# A nanobody against a methylene-tetrahydrofolate reductase C-terminal-like domain

The target is a Chloroflexota protein containing a methylene-tetrahydrofolate reductase C-terminal-like domain, and the sequence used may cover only part of it. The binder is a 113-residue nanobody, numbered sequentially along its chain rather than by an antibody scheme.

Target sequence: MNKIRAFESTYLFCLKILSGIIPVLGNKRPFMWFMVTSEKALKKPLFGCQMCGQCILHSTGMVCPMGCPKTLRNGPCGGVRSNGNCEIKPDMKCVWVRAWDNSTQMAVFSDSIKEIQPQLDHSLSGTSAWINDIGKKNDS

Starting nanobody: EVQLVESGGGVVQPGGSLRLSCVASRIDIEHHTMAWYRQTPGNQRDWLATILDDGGPYYADSVKGRFTVSRDNAKNTVYLQMNSLRPEDTALYYCRDNYYDYWGQGTLVTVSS

The site has two parts: a helical face running from target R29 to K40, and the stretch from target H122 to T127, where a helix gives way to a loop. The binder's CDR3 starts out touching both. CDR2 reaches target K40 and H122, CDR1 meets target S125, and framework W47 rests against target H122 and S123.

All structures and binding effects here are predicted by computation, with no experimental measurement behind them.

## CDR2 and CDR3 along the helical face

The first variant combines D53E, G55D and Y99D, and its predicted affinity is higher than that of the start. Binder Y99 lies against target V36 and hydrogen-bonds to T37, whereas D99 keeps the V36 contact and forms a salt bridge with target K40. That lysine changes partners, since binder E53 makes no lasting contact in place of the D53 bridge. Binder D55 only grazes target Q50. Elsewhere, binder L52 settles against target S125 and binder N98 leaves target T127. An acid suits the neighborhood of a lysine, but no single mutation can be credited. All three enter the running best.

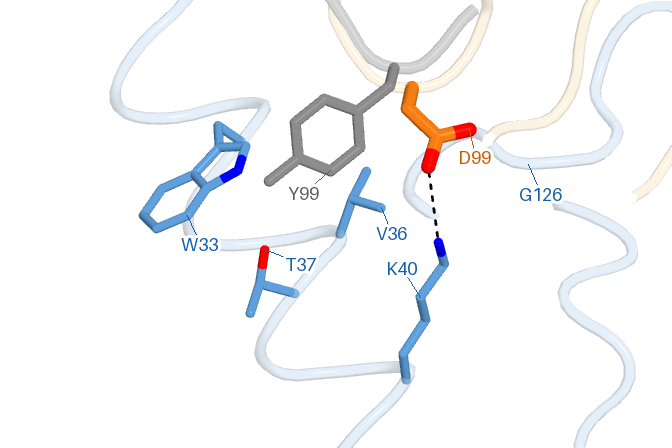
Y99D with target W33, V36, T37, K40 and G126, showing the old side chain in gray, the new one in orange and target residues in blue. Throughout, dashed lines are the polar contacts of just the one model drawn; the discussion ignores those that don't recur across predictions.

Together, D55A, Y58F and D101E are predicted to impair binding. Binder A55 still brushes target Q50, and binder F58 still lies against target H122. Binder E101 keeps the backbone hydrogen bond to target R29 and adds contact with M32. These contacts do not explain the decline, and the mutations are dropped.

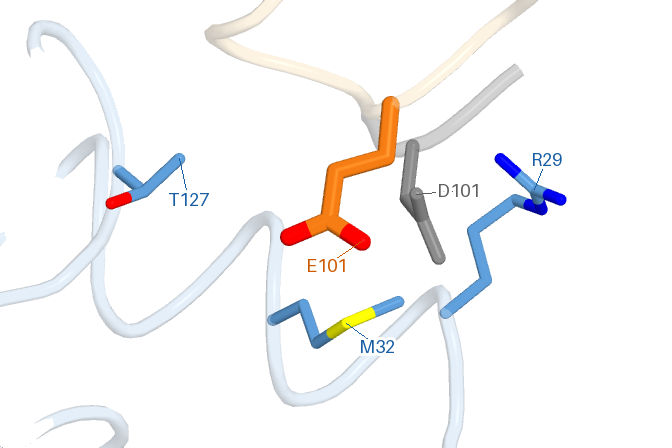
D101E with target R29, M32 and T127.

The calculation strongly disfavors the combination of Y58N, D101H and Y102E. It cannot place this variant reliably, so the new contacts are unknown. In the running best, binder Y58 and Y102 lie against target H122 and R29, and removing both rings may cost too much contact surface. The change at binder D101, whose backbone bonds to target R29, could also contribute.

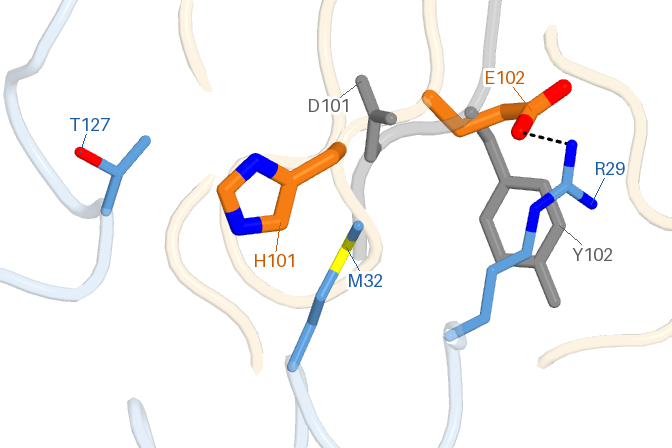
D101H and Y102E with target R29, M32 and T127.

With N98A, D99L and Y102K, predicted affinity is much lower, and no dependable binding geometry emerges. Alanine lacks the amide with which binder N98 can bond to the backbone of target S123 and S125. Leucine cannot form a salt bridge with target K40, and lysine brings a positive charge toward target R29. Any of these might be responsible.

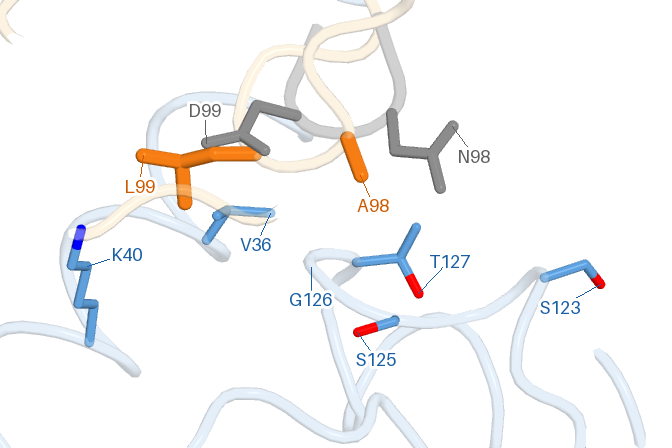
D99L and N98A with target V36, K40, S123, S125, G126 and T127.

## The end of CDR3 and target R29

On its own, D101F is predicted to impair binding severely. Binder D101 bonds to target R29 through its backbone, which phenylalanine also has, yet the modelled complex becomes uncertain. The side chain therefore seems to matter, perhaps because a bulky ring does not fit or because the small acid supports the loop's shape.

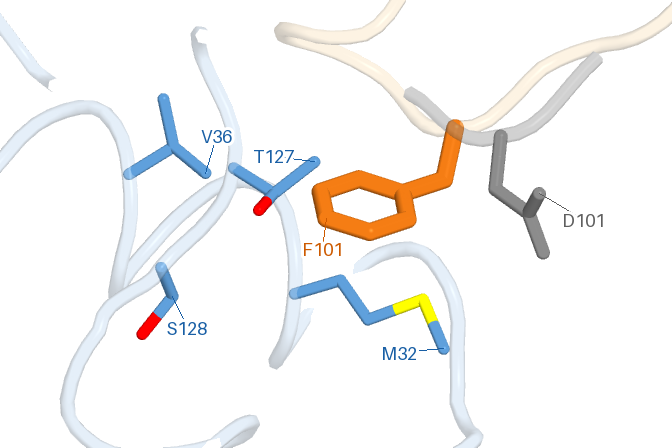
D101F with target M32, V36, T127 and S128.

Y102L is disfavored by the calculation. The binder's tyrosine lies against target R29, while leucine finds no stable partner. Binder N98 also loses its bond to the target S123 backbone. An aromatic face can rest along an arginine in a way that a branched aliphatic group may not reproduce.

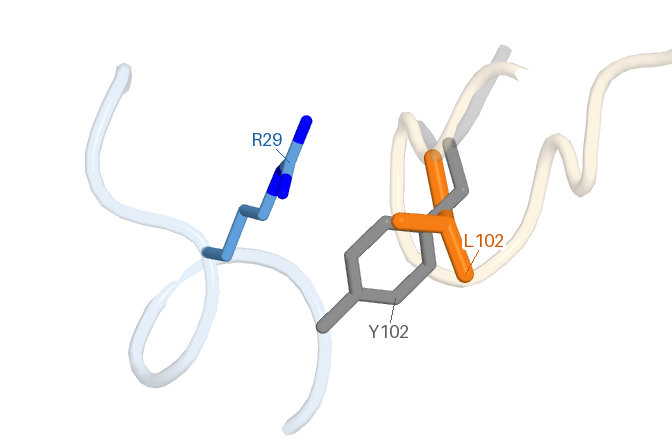
Y102L with target R29.

Predicted affinity is far lower for Y102D. The aspartate does form a salt bridge with target R29, but across the interface binder T33 leaves target S125, and binder T50 and N98 lose their bonds to the backbone of target H122 and S123. Taken with the leucine result, this suggests that the ring helps seat the whole nanobody, and that a local charge pair is a poor substitute.

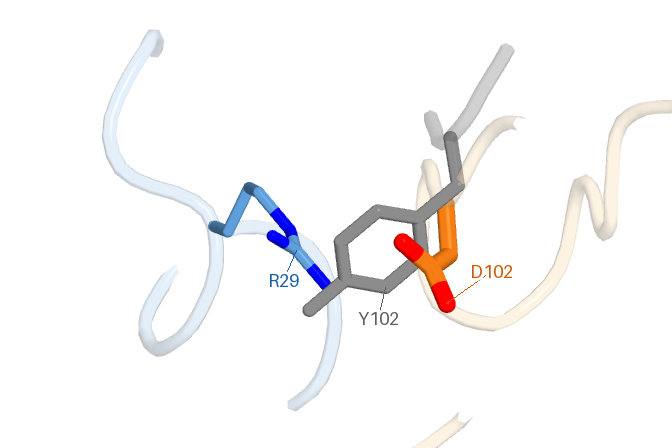
Y102D with target R29.

## CDR2, CDR1 and the target's loops

G56R, in CDR2, is predicted to improve binding. Glycine makes no persistent contact here, whereas the long arginine side chain reaches target Q50 and forms a hydrogen bond. The backbone of binder Y100 also gains a bond to target W33, while binder L52 eases away from target S125. Reaching a polar partner at the edge of the site plausibly accounts for the gain, and R56 joins the running best.

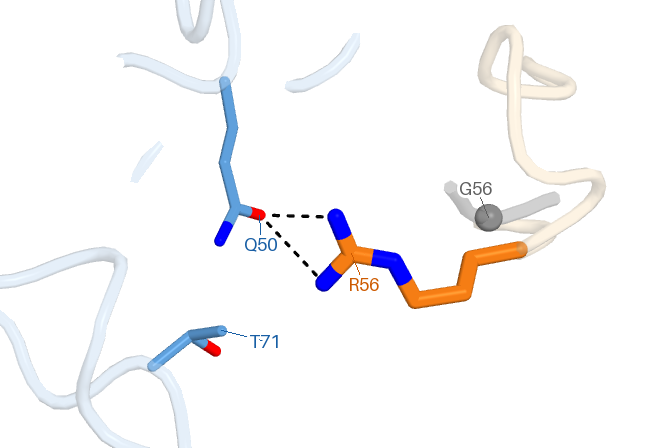
G56R with target Q50 and T71.

The CDR1 mutation T33S gives much lower predicted affinity. Binder T33 sits against target S125 and G126, but serine only skims G126, and the bond from binder N98 to the target S123 backbone disappears. The two side chains differ by just a methyl group, which appears to provide a close fit against this loop.

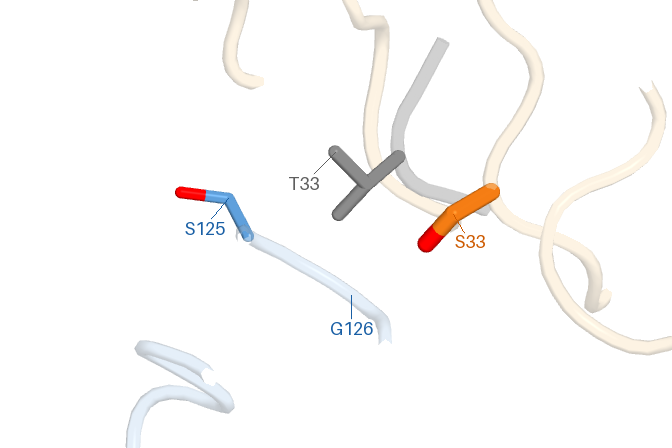
T33S with target S125 and G126.

## CDR3 at target W33

The calculation favors Y100T. Binder Y100 contacts target W33 and makes backbone hydrogen bonds to target R29 and W33, of which threonine keeps only the side-chain contact. Binder I27 and H32 now close in on the tryptophan, while binder Y102 loses touch with it. The smaller residue may leave room for CDR1 to approach the indole ring, outweighing the lost bonds. T100 is carried forward.

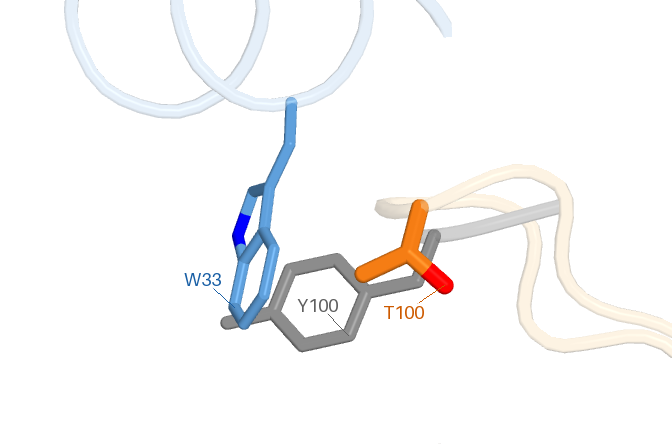
Y100T with target W33.

## The stretch from target H122 to T127

Combining T33S, T50M and Y102T is predicted to impair binding greatly, and the variant has no trustworthy placement on the target. T33S is already costly alone. In addition, methionine lacks the hydroxyl that binder T50 can offer the target H122 backbone, and threonine removes the ring beside target R29. Their separate effects cannot be resolved.

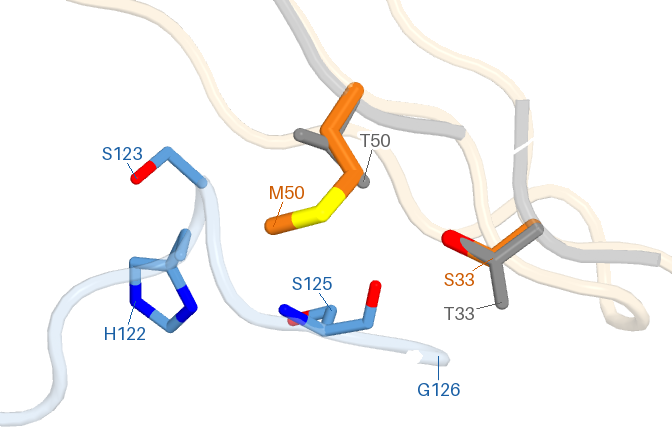
T50M and T33S, laid onto the earlier design's pose, with target H122, S123, S125 and G126.

For L52F, predicted affinity is lower. Binder L52 is only just in touch with target S125, and phenylalanine presses against it more fully. The added contact does not explain the result, although a large ring may be awkward beside this small polar residue. Leucine stays.

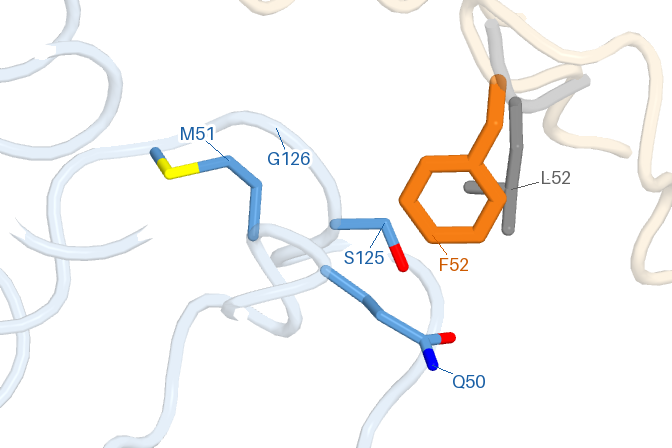
L52F with target Q50, M51, S125 and G126.

The variant carrying R96N, N98E and Y102W is strongly disfavored by the calculation, which leaves its position on the target unresolved. In the running best, binder R96 lightly contacts target S123 and T127, binder N98 bonds to the S125 backbone and lies against G126, and binder Y102 meets target R29. Glutamate cannot donate a side-chain hydrogen bond as asparagine can, which is one possible cause. Tryptophan is not tested alone, so its effect is unknown.

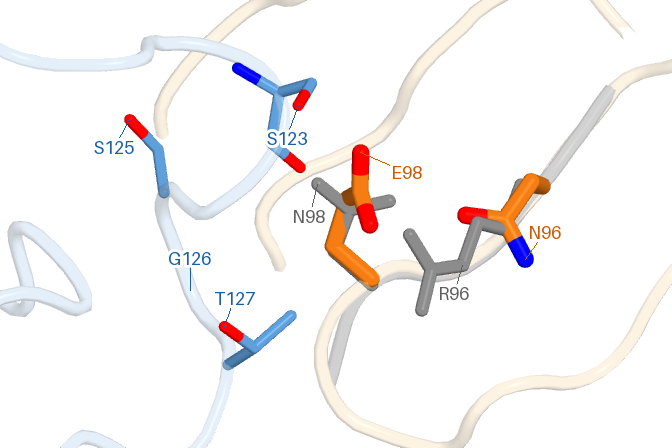
N98E and R96N, laid onto the earlier design's pose, with target S123, S125, G126 and T127.

## The middle of CDR3 and target V36 and K40

Predicted affinity is lower with D99Y, T100Y and D101N, which include both starting tyrosines. Binder Y99 gives up the salt bridge to target K40, contacting target W33 and V36 and bonding to T37. Binder N101 keeps the aspartate's contacts with target R29 and M32. Binder Y100 still touches target W33, but binder I27 and H32 no longer do. This fits the idea that a large residue at position 100 keeps CDR1 away, though the mutations are not separated.

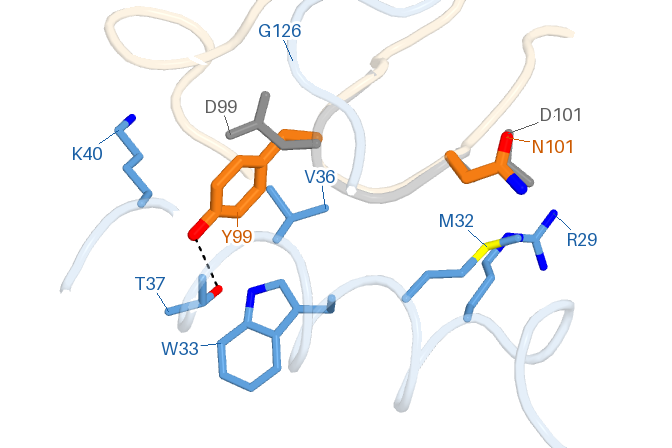
D99Y and D101N with target R29, M32, W33, V36, T37, K40 and G126.

D99H leaves predicted affinity essentially unchanged. Histidine loses the salt bridge to target K40, keeps contact with target V36 and adds G126. The bridge thus seems replaceable, perhaps because the new contact compensates. The running best keeps D99.

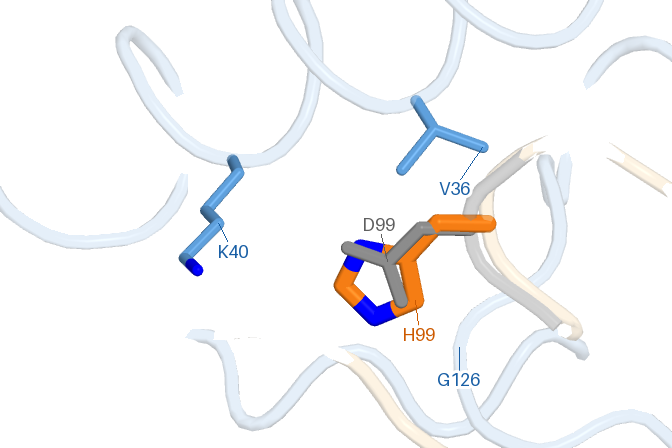
D99H with target V36, K40 and G126.

## What the target wants from a binder

The best design overall carries D53E, G55D, G56R, Y99D and Y100T. Its predicted affinity is much higher than that of the start, and its interface is modelled with confidence.

Final nanobody: EVQLVESGGGVVQPGGSLRLSCVASRIDIEHHTMAWYRQTPGNQRDWLATILEDDRPYYADSVKGRFTVSRDNAKNTVYLQMNSLRPEDTALYYCRDNDTDYWGQGTLVTVSS

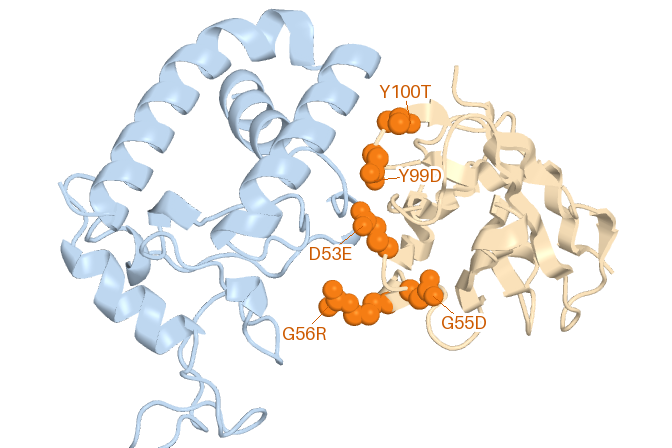
The final complex, with the target in pale blue, the binder in pale orange and side chains that differ from the start as orange spheres.

On the helical face, the predictions favor an aromatic tyrosine at binder position 102 against target R29, with a small aspartate at 101 beside target M32. They prefer threonine to tyrosine at binder position 100, where it shares target W33 with binder V2, I27 and H32. In the final model, binder E53 pairs with target K40 and K44, and binder D99 also pairs with K40. Histidine does about as well at 99, where contact with target V36 is the common feature.

Around the target's loops, the predictions favor a long hydrogen-bond donor, binder R56, for target Q50, and the methyl-bearing binder T33 against target S125 and G126. Binder T50 and N98 bond to the target backbone, while binder W47 and Y58 cover target H122. These last four are sensible to retain, though none is tested alone.

The calculation argues against phenylalanine at binder positions 52 and 101, serine at 33, and leucine or aspartate at 102. Here, a new salt bridge or a closer contact does not by itself mean higher predicted affinity, especially when contacts elsewhere on the interface are lost.